# Fitting a nanobody to a HicA toxin

How does a binder cover a greasy patch of helix while satisfying the charged side chains and exposed backbone beside it? That was the problem posed by our target, a type II toxin-antitoxin system HicA family toxin from Paenibacillus.

Target: MAACDPWKYTNVTGEVFRTLRSLAQKEGFHIPNAPSGEFSIRKGGMSLNFHYSWNQNNGGLTITCLKKPSLIGCPMVKGIADQILRQSGGRPA

Starting nanobody: QVQLQESGGGLVQAGGSLRLSCAASGSYDRILSVDWDRQAPGKQRELVATIFKGGLTMYADSVKGRFTISRDNAKNTVYLQMNSLKPEDTAVYYCNANVDLPSGGFRDYWGQGTQVTVSS

Predicted structure:
Amino acid sequence: MAACDPWKYTNVTGEVFRTLRSLAQKEGFHIPNAPSGEFSIRKGGMSLNFHYSWNQNNGGLTITCLKKPSLIGCPMVKGIADQILRQSGGRPA
Amino acid sequence: QVQLQESGGGLVQAGGSLRLSCAASGSYDRILSVDWDRQAPGKQRELVATIFKGGLTMYADSVKGRFTISRDNAKNTVYLQMNSLKPEDTAVYYCNANVDLPSGGFRDYWGQGTQVTVSS
């Protein structure tokens, strides 16, 4: 069971995905160089865990929060995803 | 090791503004994230805002659009700009830094807290 409903983004080209991974690394998290996978964000002694699925052919990217601390709400977590996607060139679907 | 000093709290009327500061000394470049938390009497502590090392931010829904977390690396200081304050924002505000240790672990450091009181 995912902790949040999935978030969908568009316009995620190869260049956008590379930029997304670079921005994520700057923040201290590591997104795999693959069309799909998992990554984590550490927050103190807790973590947020995510799955992503990227359709390279149409530029669609789905991000799903798998696990989060109970005191951190889904809109708060979505704010992180929205920021990094916008900075990389993606758009919310 | 990191030491944190909060300042900027006080008494303000509803609709007013305050800016909190969290000045860091020590290993500032090893800070991975800084939070502002708050705790009102009789309530559990809540996360208000976070700024990550690369500049990403997170906000509680109750403060989104009214509060802004930012930092000034030249002054080793993180700020919380609080606008459109409401009586329910009354609390002790704490800053917290999550620090990457040279030994390979991490540690949280806390400031002493600063009181914010919003009167109607």
């Amino acid at each position: 069971m995912a902790a949040c409903d999935p978030w969908k983004y568009t316009n995620v080209t190869g260049e956008v995905f590379r930029t997304l991974r670079s921005l994520a690394q700057k923040e201290g998290f590591h997104i795999p160089n693959a069309p799909s996978g998992e990554f984590s964000i550490r927050k103190g002694g807790m973590s947020l865990n995510f799955h992503y699925s990227w359709n390279q052919n149409n530029g669609g990217l789905t991000i799903t929060c798998l696990k989060k601390p109970s005191l951190i709400g889904c809109p708060m977590v979505k704010g992180i995803a929205d920021q990094i996607l916008r900075q990389s060139g993606g758009r919310p679907a | 090791q990191v030491q944190l000093q909060e300042s900027g709290g006080g008494l303000v009327q509803a609709g007013g503004s305050l800016r909190l500061s969290c000045a860091a000394s020590g290993s500032y470049d090893r800070i991975l994230s800084v939070d502002w938390d708050r705790q009102a009497p009789g309530k559990q502590r809540e996360l208000v805002a976070t700024i990550f090392k690369g500049g990403l931010t997170m906000y509680a829904d109750s403060v989104k659009g009214r509060f802004t977390i930012s930092r000034d690396n030249a002054k080793n200081t993180v700020y919380l700009q609080m606008n459109s304050l409401k009586p329910e924002d009354t609390a002790v505000y704490y800053c917290n830094a999550n620090v990457d240790l040279p030994s390979g672990g991490f540690r949280d450091y806390w400031g002493q807290g600063t009181q914010v009181t919003v009167s109607s």

Every structure and outcome here was computed, and none was measured. Numbering is sequential along each chain, with no antibody scheme. Each round started from the running best, and only improvements were carried forward.

## Round 1: G54A and F106H

In the binder's CDR2, Gly54 made a backbone hydrogen bond to target Glu27, while Phe106 in CDR3 lay against target Arg42, Gly44 and Gly45. The double variant showed improved predicted binding and became the running best.

Ala54 kept the bond and added packing against target Lys26 and Glu27, whereas His106 only grazed the target. The added methyl may have helped, but neither substitution was tested alone.

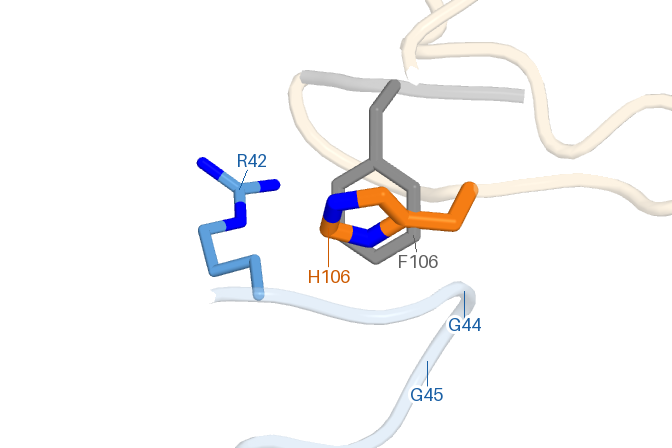
F106H, with the old side chain gray, the new one orange, and target Arg42, Gly44 and Gly45 blue. Here and below, any dashes link polar atoms that lie close in one sampled model; the text counts only contacts that most of the models share.

## Round 2: T50L

Thr50 in CDR2 rested against the target's Lys43. T50L rendered the binder far less potent in the prediction. No reliable pose emerged, perhaps because the larger leucine crowded the lysine.

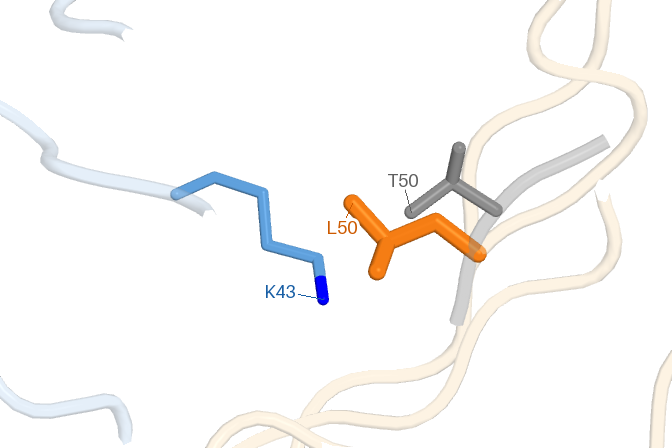
T50L beside target Lys43.

## Round 3: G55D and T57P

The backbones of CDR2's Gly55 and Thr57 hydrogen-bonded to target Glu27 and Gln83, respectively, and Thr57 made a further bond to that glutamine. With both substitutions introduced, the computed verdict was severe impairment.

The binder could not be placed with confidence. Proline lacks both an amide hydrogen and a hydroxyl, which could have undone the bonds to the glutamine, though the aspartate may share the blame.

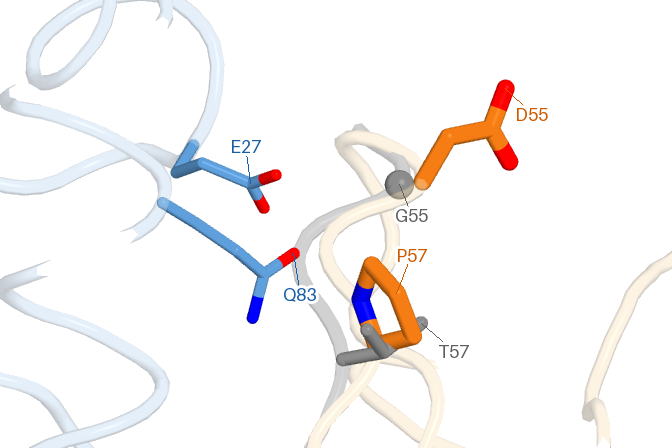
G55D and T57P laid onto the earlier pose, with target Glu27 and Gln83.

## Round 4: F52V

Phe52 in CDR2 spanned the target's strand residues Ile41 and Lys43 and its helical Ile80. The F52V variant showed sharply reduced predicted binding. Its pose was uncertain, and valine was probably too short to bridge strand and helix.

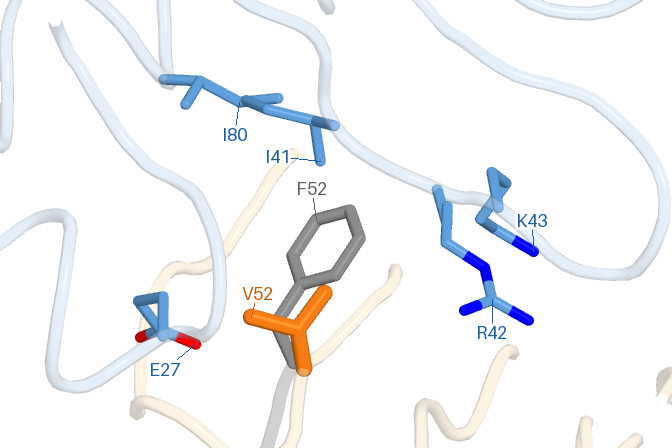
F52V laid onto the earlier pose, with target Ile41, Lys43 and Ile80.

## Round 5: Y59N and N98Y

Tyr59 in CDR2 brushed target Met76, and Asn98 in CDR3 sat against target Gly44. Together, the substitutions rendered the modelled binder much less potent. No convincing complex formed. Tyrosine may have been too bulky beside the target's loop, but losing Tyr59 could also have mattered.

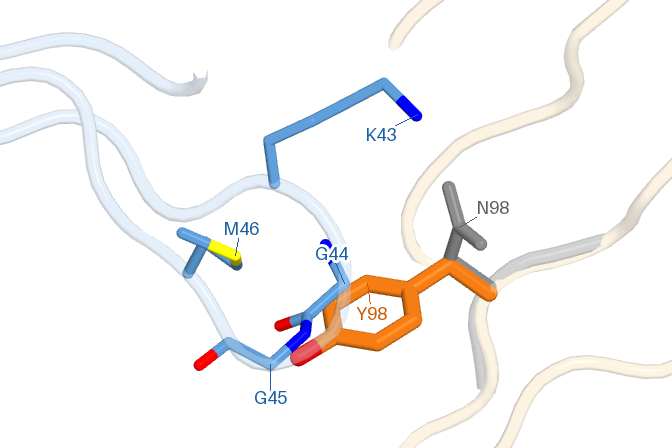
N98Y laid onto the earlier pose, with target Lys43, Gly44 and Gly45.

## Round 6: A54Y

The binder's Ala54 leaned on the target's helix at Lys26 and Glu27. With A54Y, the predicted verdict was a large impairment. There was no dependable pose, suggesting that an aromatic ring did not fit so near the helix.

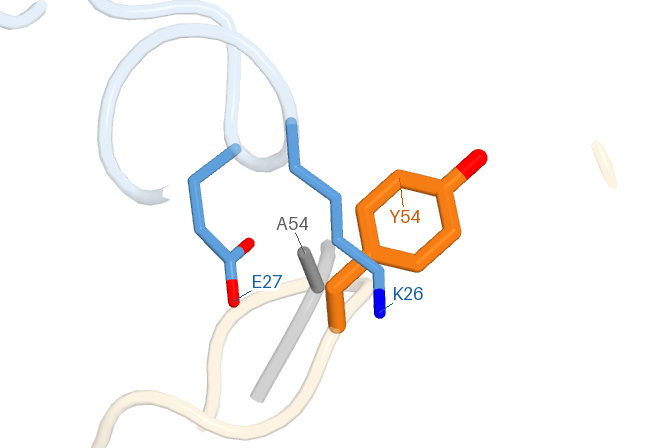
A54Y beside target Lys26 and Glu27.

## Round 7: A54I

The same alanine, whose backbone also bonded to target Glu27, next became isoleucine. The A54I variant showed greatly reduced computed binding. Placement was again uncertain. With both a ring and a branched chain disfavored, size seemed the likely limit.

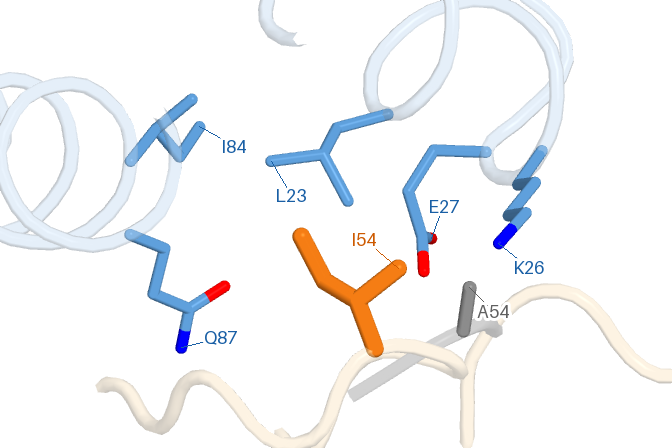
A54I near target Lys26, Glu27 and Ile84.

## Round 8: N98D

The binder's Asn98 touched Gly44 in the target's loop. N98D rendered the binder more potent in the prediction and was carried forward.

Asp98 hydrogen-bonded to that glycine's backbone. Aspartate preserves asparagine's size while adding a negative charge, which plausibly suited a loop just after the target's Arg42 and Lys43.

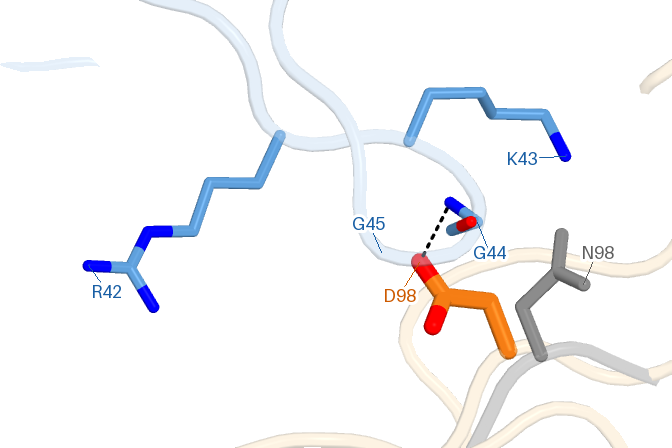
N98D with target Arg42, Lys43 and Gly44.

## Round 9: M58L

Met58 in CDR2 lay across the target's hydrophobic Ile72, Met76 and Ile80. For M58L, the computed verdict was severe impairment. No trustworthy pose remained. Leucine is also greasy, but its branched end may not have followed the surface as flexible methionine did.

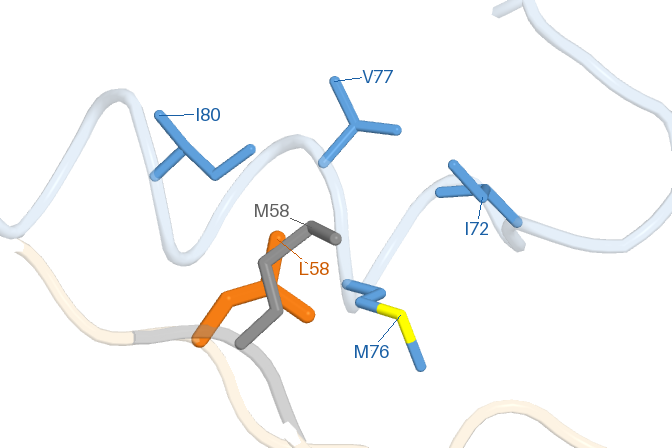
M58L with target Ile72, Met76 and Ile80.

## Round 10: L32H

Leu32 in CDR1 had no lasting contact with the target. The L32H variant showed improved predicted binding and became the running best.

His32 packed against target Arg42 and hydrogen-bonded to its backbone. The binder's Asp98 gained a salt bridge to that arginine and Met58 reached target Lys43, although Leu56 left target Phe29. Fuller engagement of the arginine probably explained the gain.

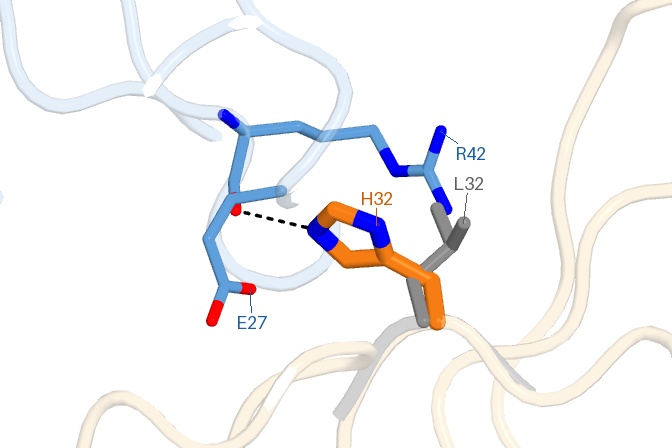
L32H with target Glu27 and Arg42.

## Round 11: D108V

Asp108 in CDR3 only skimmed target Gly44. D108V rendered the modelled binder neither more nor less potent and was not kept. Valine's contact was equally faint, as might be expected at the rim, while binder Leu56 regained target Phe29.

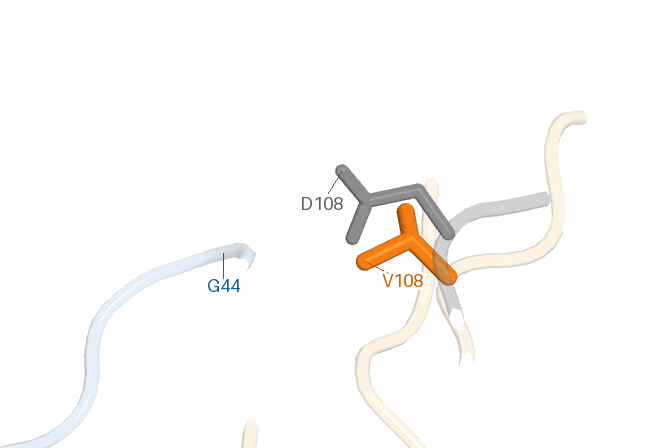
D108V near target Gly44.

## Round 12: D35Y

Asp35 in CDR1 formed a salt bridge with target Lys43. With D35Y, the predicted verdict was heavy impairment. The complex had no reliable arrangement, probably because tyrosine removed the lysine's countercharge while adding bulk.

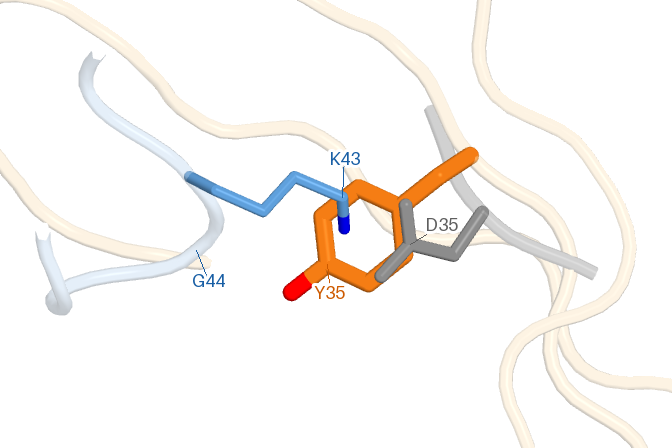
D35Y beside target Lys43 and Gly44.

## Round 13: D35E and M58V

The binder's Asp35 paired with target Lys43, and Met58 touched that lysine and the hydrophobic patch. The double variant showed much weaker predicted binding.

Glu35 retained the salt bridge. Val58 touched target Met76, Gly79 and Ile80, but missed Ile72 and Lys43. Despite some new contacts elsewhere, binder Phe52 lost target Ile41 and Ile80, and Thr57 lost a hydrogen bond to target Gln83. Either change in length might have shifted CDR2.

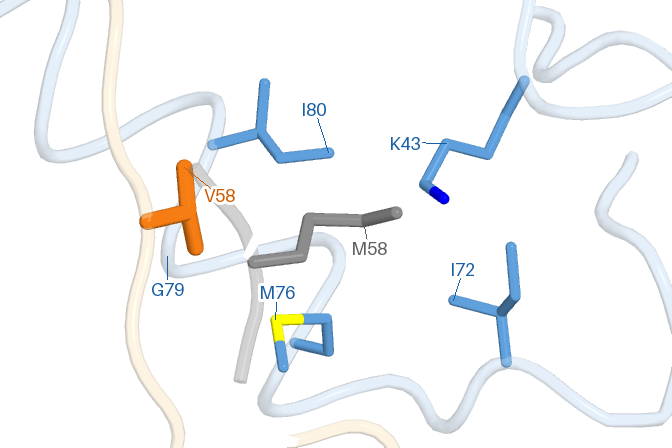
M58V with target Ile72, Met76, Gly79 and Ile80.

## Round 14: D100W

Asp100 in CDR3 made a salt bridge with target Arg42. D100W rendered the binder less potent in the computation.

Trp100 merely packed against the arginine. Binder His32 lost its hold on that residue and Phe52 left target Ile41, while His106 gained contacts with target Gly44 and Gly45. The new contacts apparently could not make up for the charge pair and the other losses.

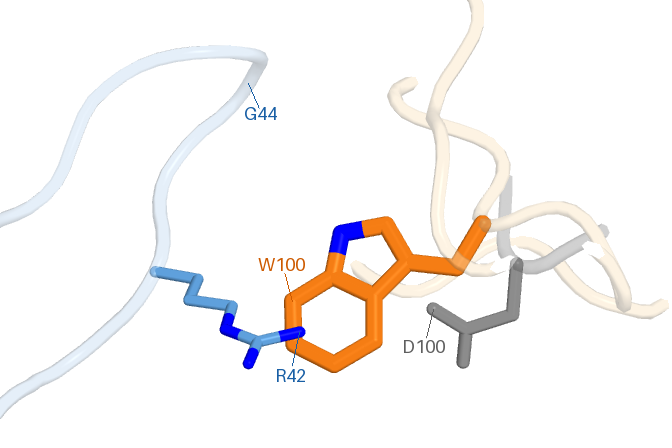
D100W with target Arg42 and Gly44.

## Round 15: T50S

The binder's Thr50 still lay against target Lys43. For T50S, the computed verdict was essentially no change, so threonine stayed. Serine scarcely reached the lysine, suggesting that staying small mattered more here than the packing itself.

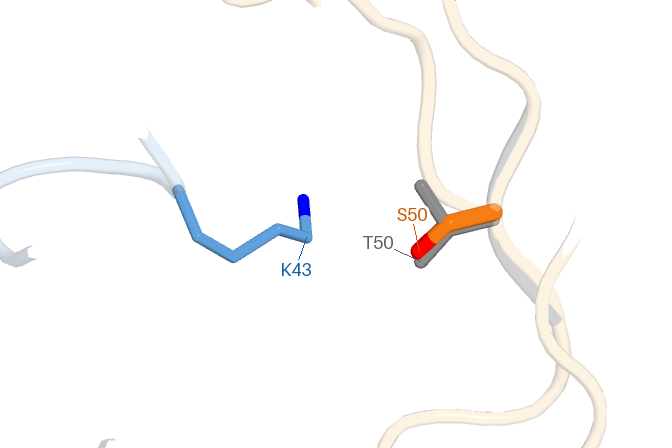
T50S beside target Lys43.

## Round 16: M58F and D108E

The binder's Met58 contacted target Lys43, Ile72, Met76 and Ile80, while Asp108 grazed target Gly44. The double variant showed greatly reduced predicted binding.

Phe58 missed target Ile72, and binder Phe52 lost target Ile80, although Glu108 settled against the glycine. Given M58L, the rigid ring was the likelier cause, but this pair could not establish that.

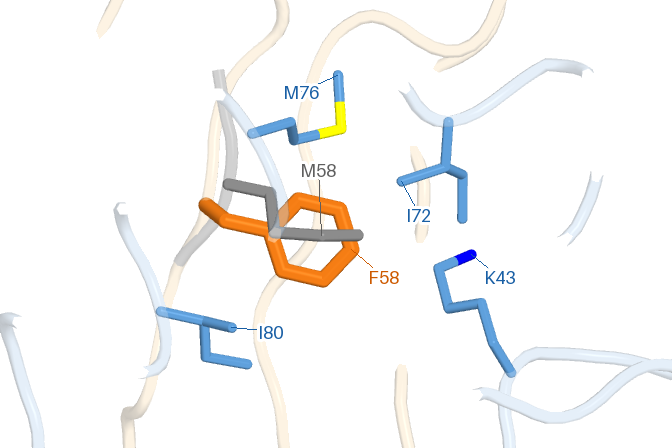
M58F with target Lys43, Ile72, Met76 and Ile80.

## Round 17: G55R

The binder's Gly55 bonded to target Glu27 through its backbone. G55R left predicted potency about the same and was not retained. Arg55 preserved the bond without adding a salt bridge, so its side chain seemingly contributed little.

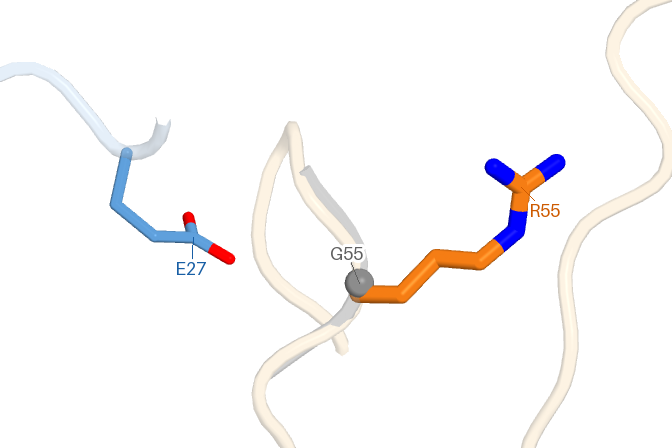
G55R beside target Glu27.

## Round 18: F52W

The binder's Phe52 nestled against target Ile41, Lys43 and Ile80. With F52W, the predicted verdict was improvement, giving a new running best.

Trp52 kept that packing and hydrogen-bonded to the backbone of target Arg42, while binder His32 lost its own bond there. The binder's Lys53 and Leu56 gained packing against target Glu27 and Ile80, respectively. Indole probably suited this spot by combining a broad hydrophobic face with a hydrogen-bond donor.

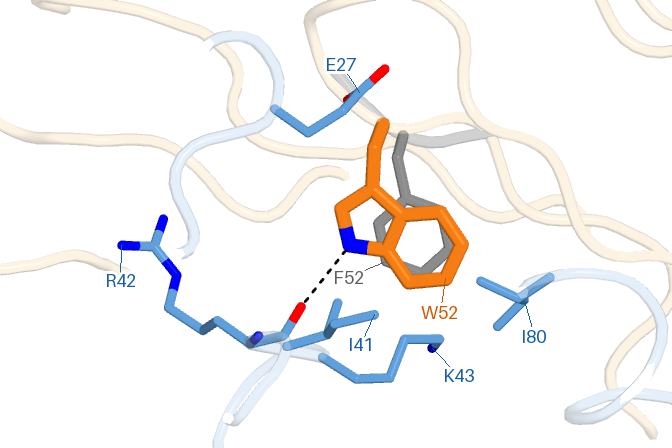
F52W with target Ile41, Arg42, Lys43 and Ile80.

## Round 19: L56I

Leu56 in CDR2 touched target Glu27, Ile80 and Gln83, and its backbone bonded to the glutamate. The L56I variant showed reduced predicted binding.

Ile56 kept the bond but traded target Ile80 for Ile84, and binder Lys53 stopped packing against the glutamate. Branching closer to the backbone may have spoiled the fit.

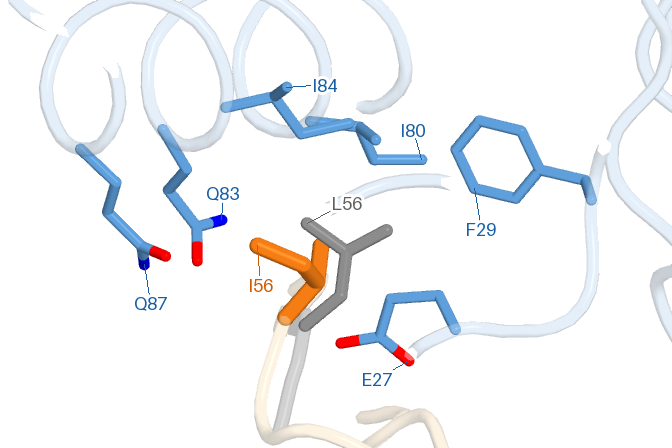
L56I with target Glu27, Ile80, Gln83 and Ile84.

## The design with L32H, F52W, G54A, N98D and F106H

The overall best came from round 18. It had a confidently modelled interface and far better predicted binding than the starting nanobody.

Final sequence: QVQLQESGGGLVQAGGSLRLSCAASGSYDRIHSVDWDRQAPGKQRELVATIWKAGLTMYADSVKGRFTISRDNAKNTVYLQMNSLKPEDTAVYYCNADVDLPSGGHRDYWGQGTQVTVSS

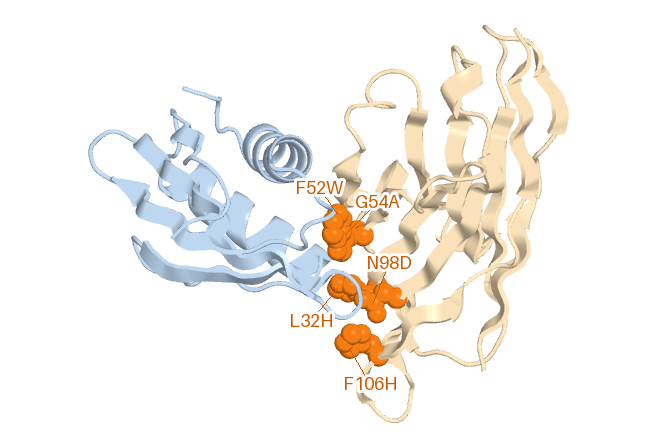
The final complex, with the target pale blue, the binder pale orange and the substituted side chains as orange spheres.

So what did this target want? The predictions favored acidic partners for its basic strand: binder Asp35 for target Lys43, and Asp98 and Asp100 for target Arg42, with His32 alongside. Over the hydrophobic surface, they favored particular shapes on the binder: a large aromatic at 52, preferably tryptophan, with leucine at 56 and flexible methionine at 58. The CDR2 backbone completed the interface by bonding to target Glu27 and Gln83.

The predictions argued against bulk at binder positions 50 and 54, shrinking 52, and replacing the salt-bridging aspartates with aromatics. Proline at 57 was suspect, though never tested alone. Serine at 50, arginine at 55 and valine at 108 were tolerated without predicted gain.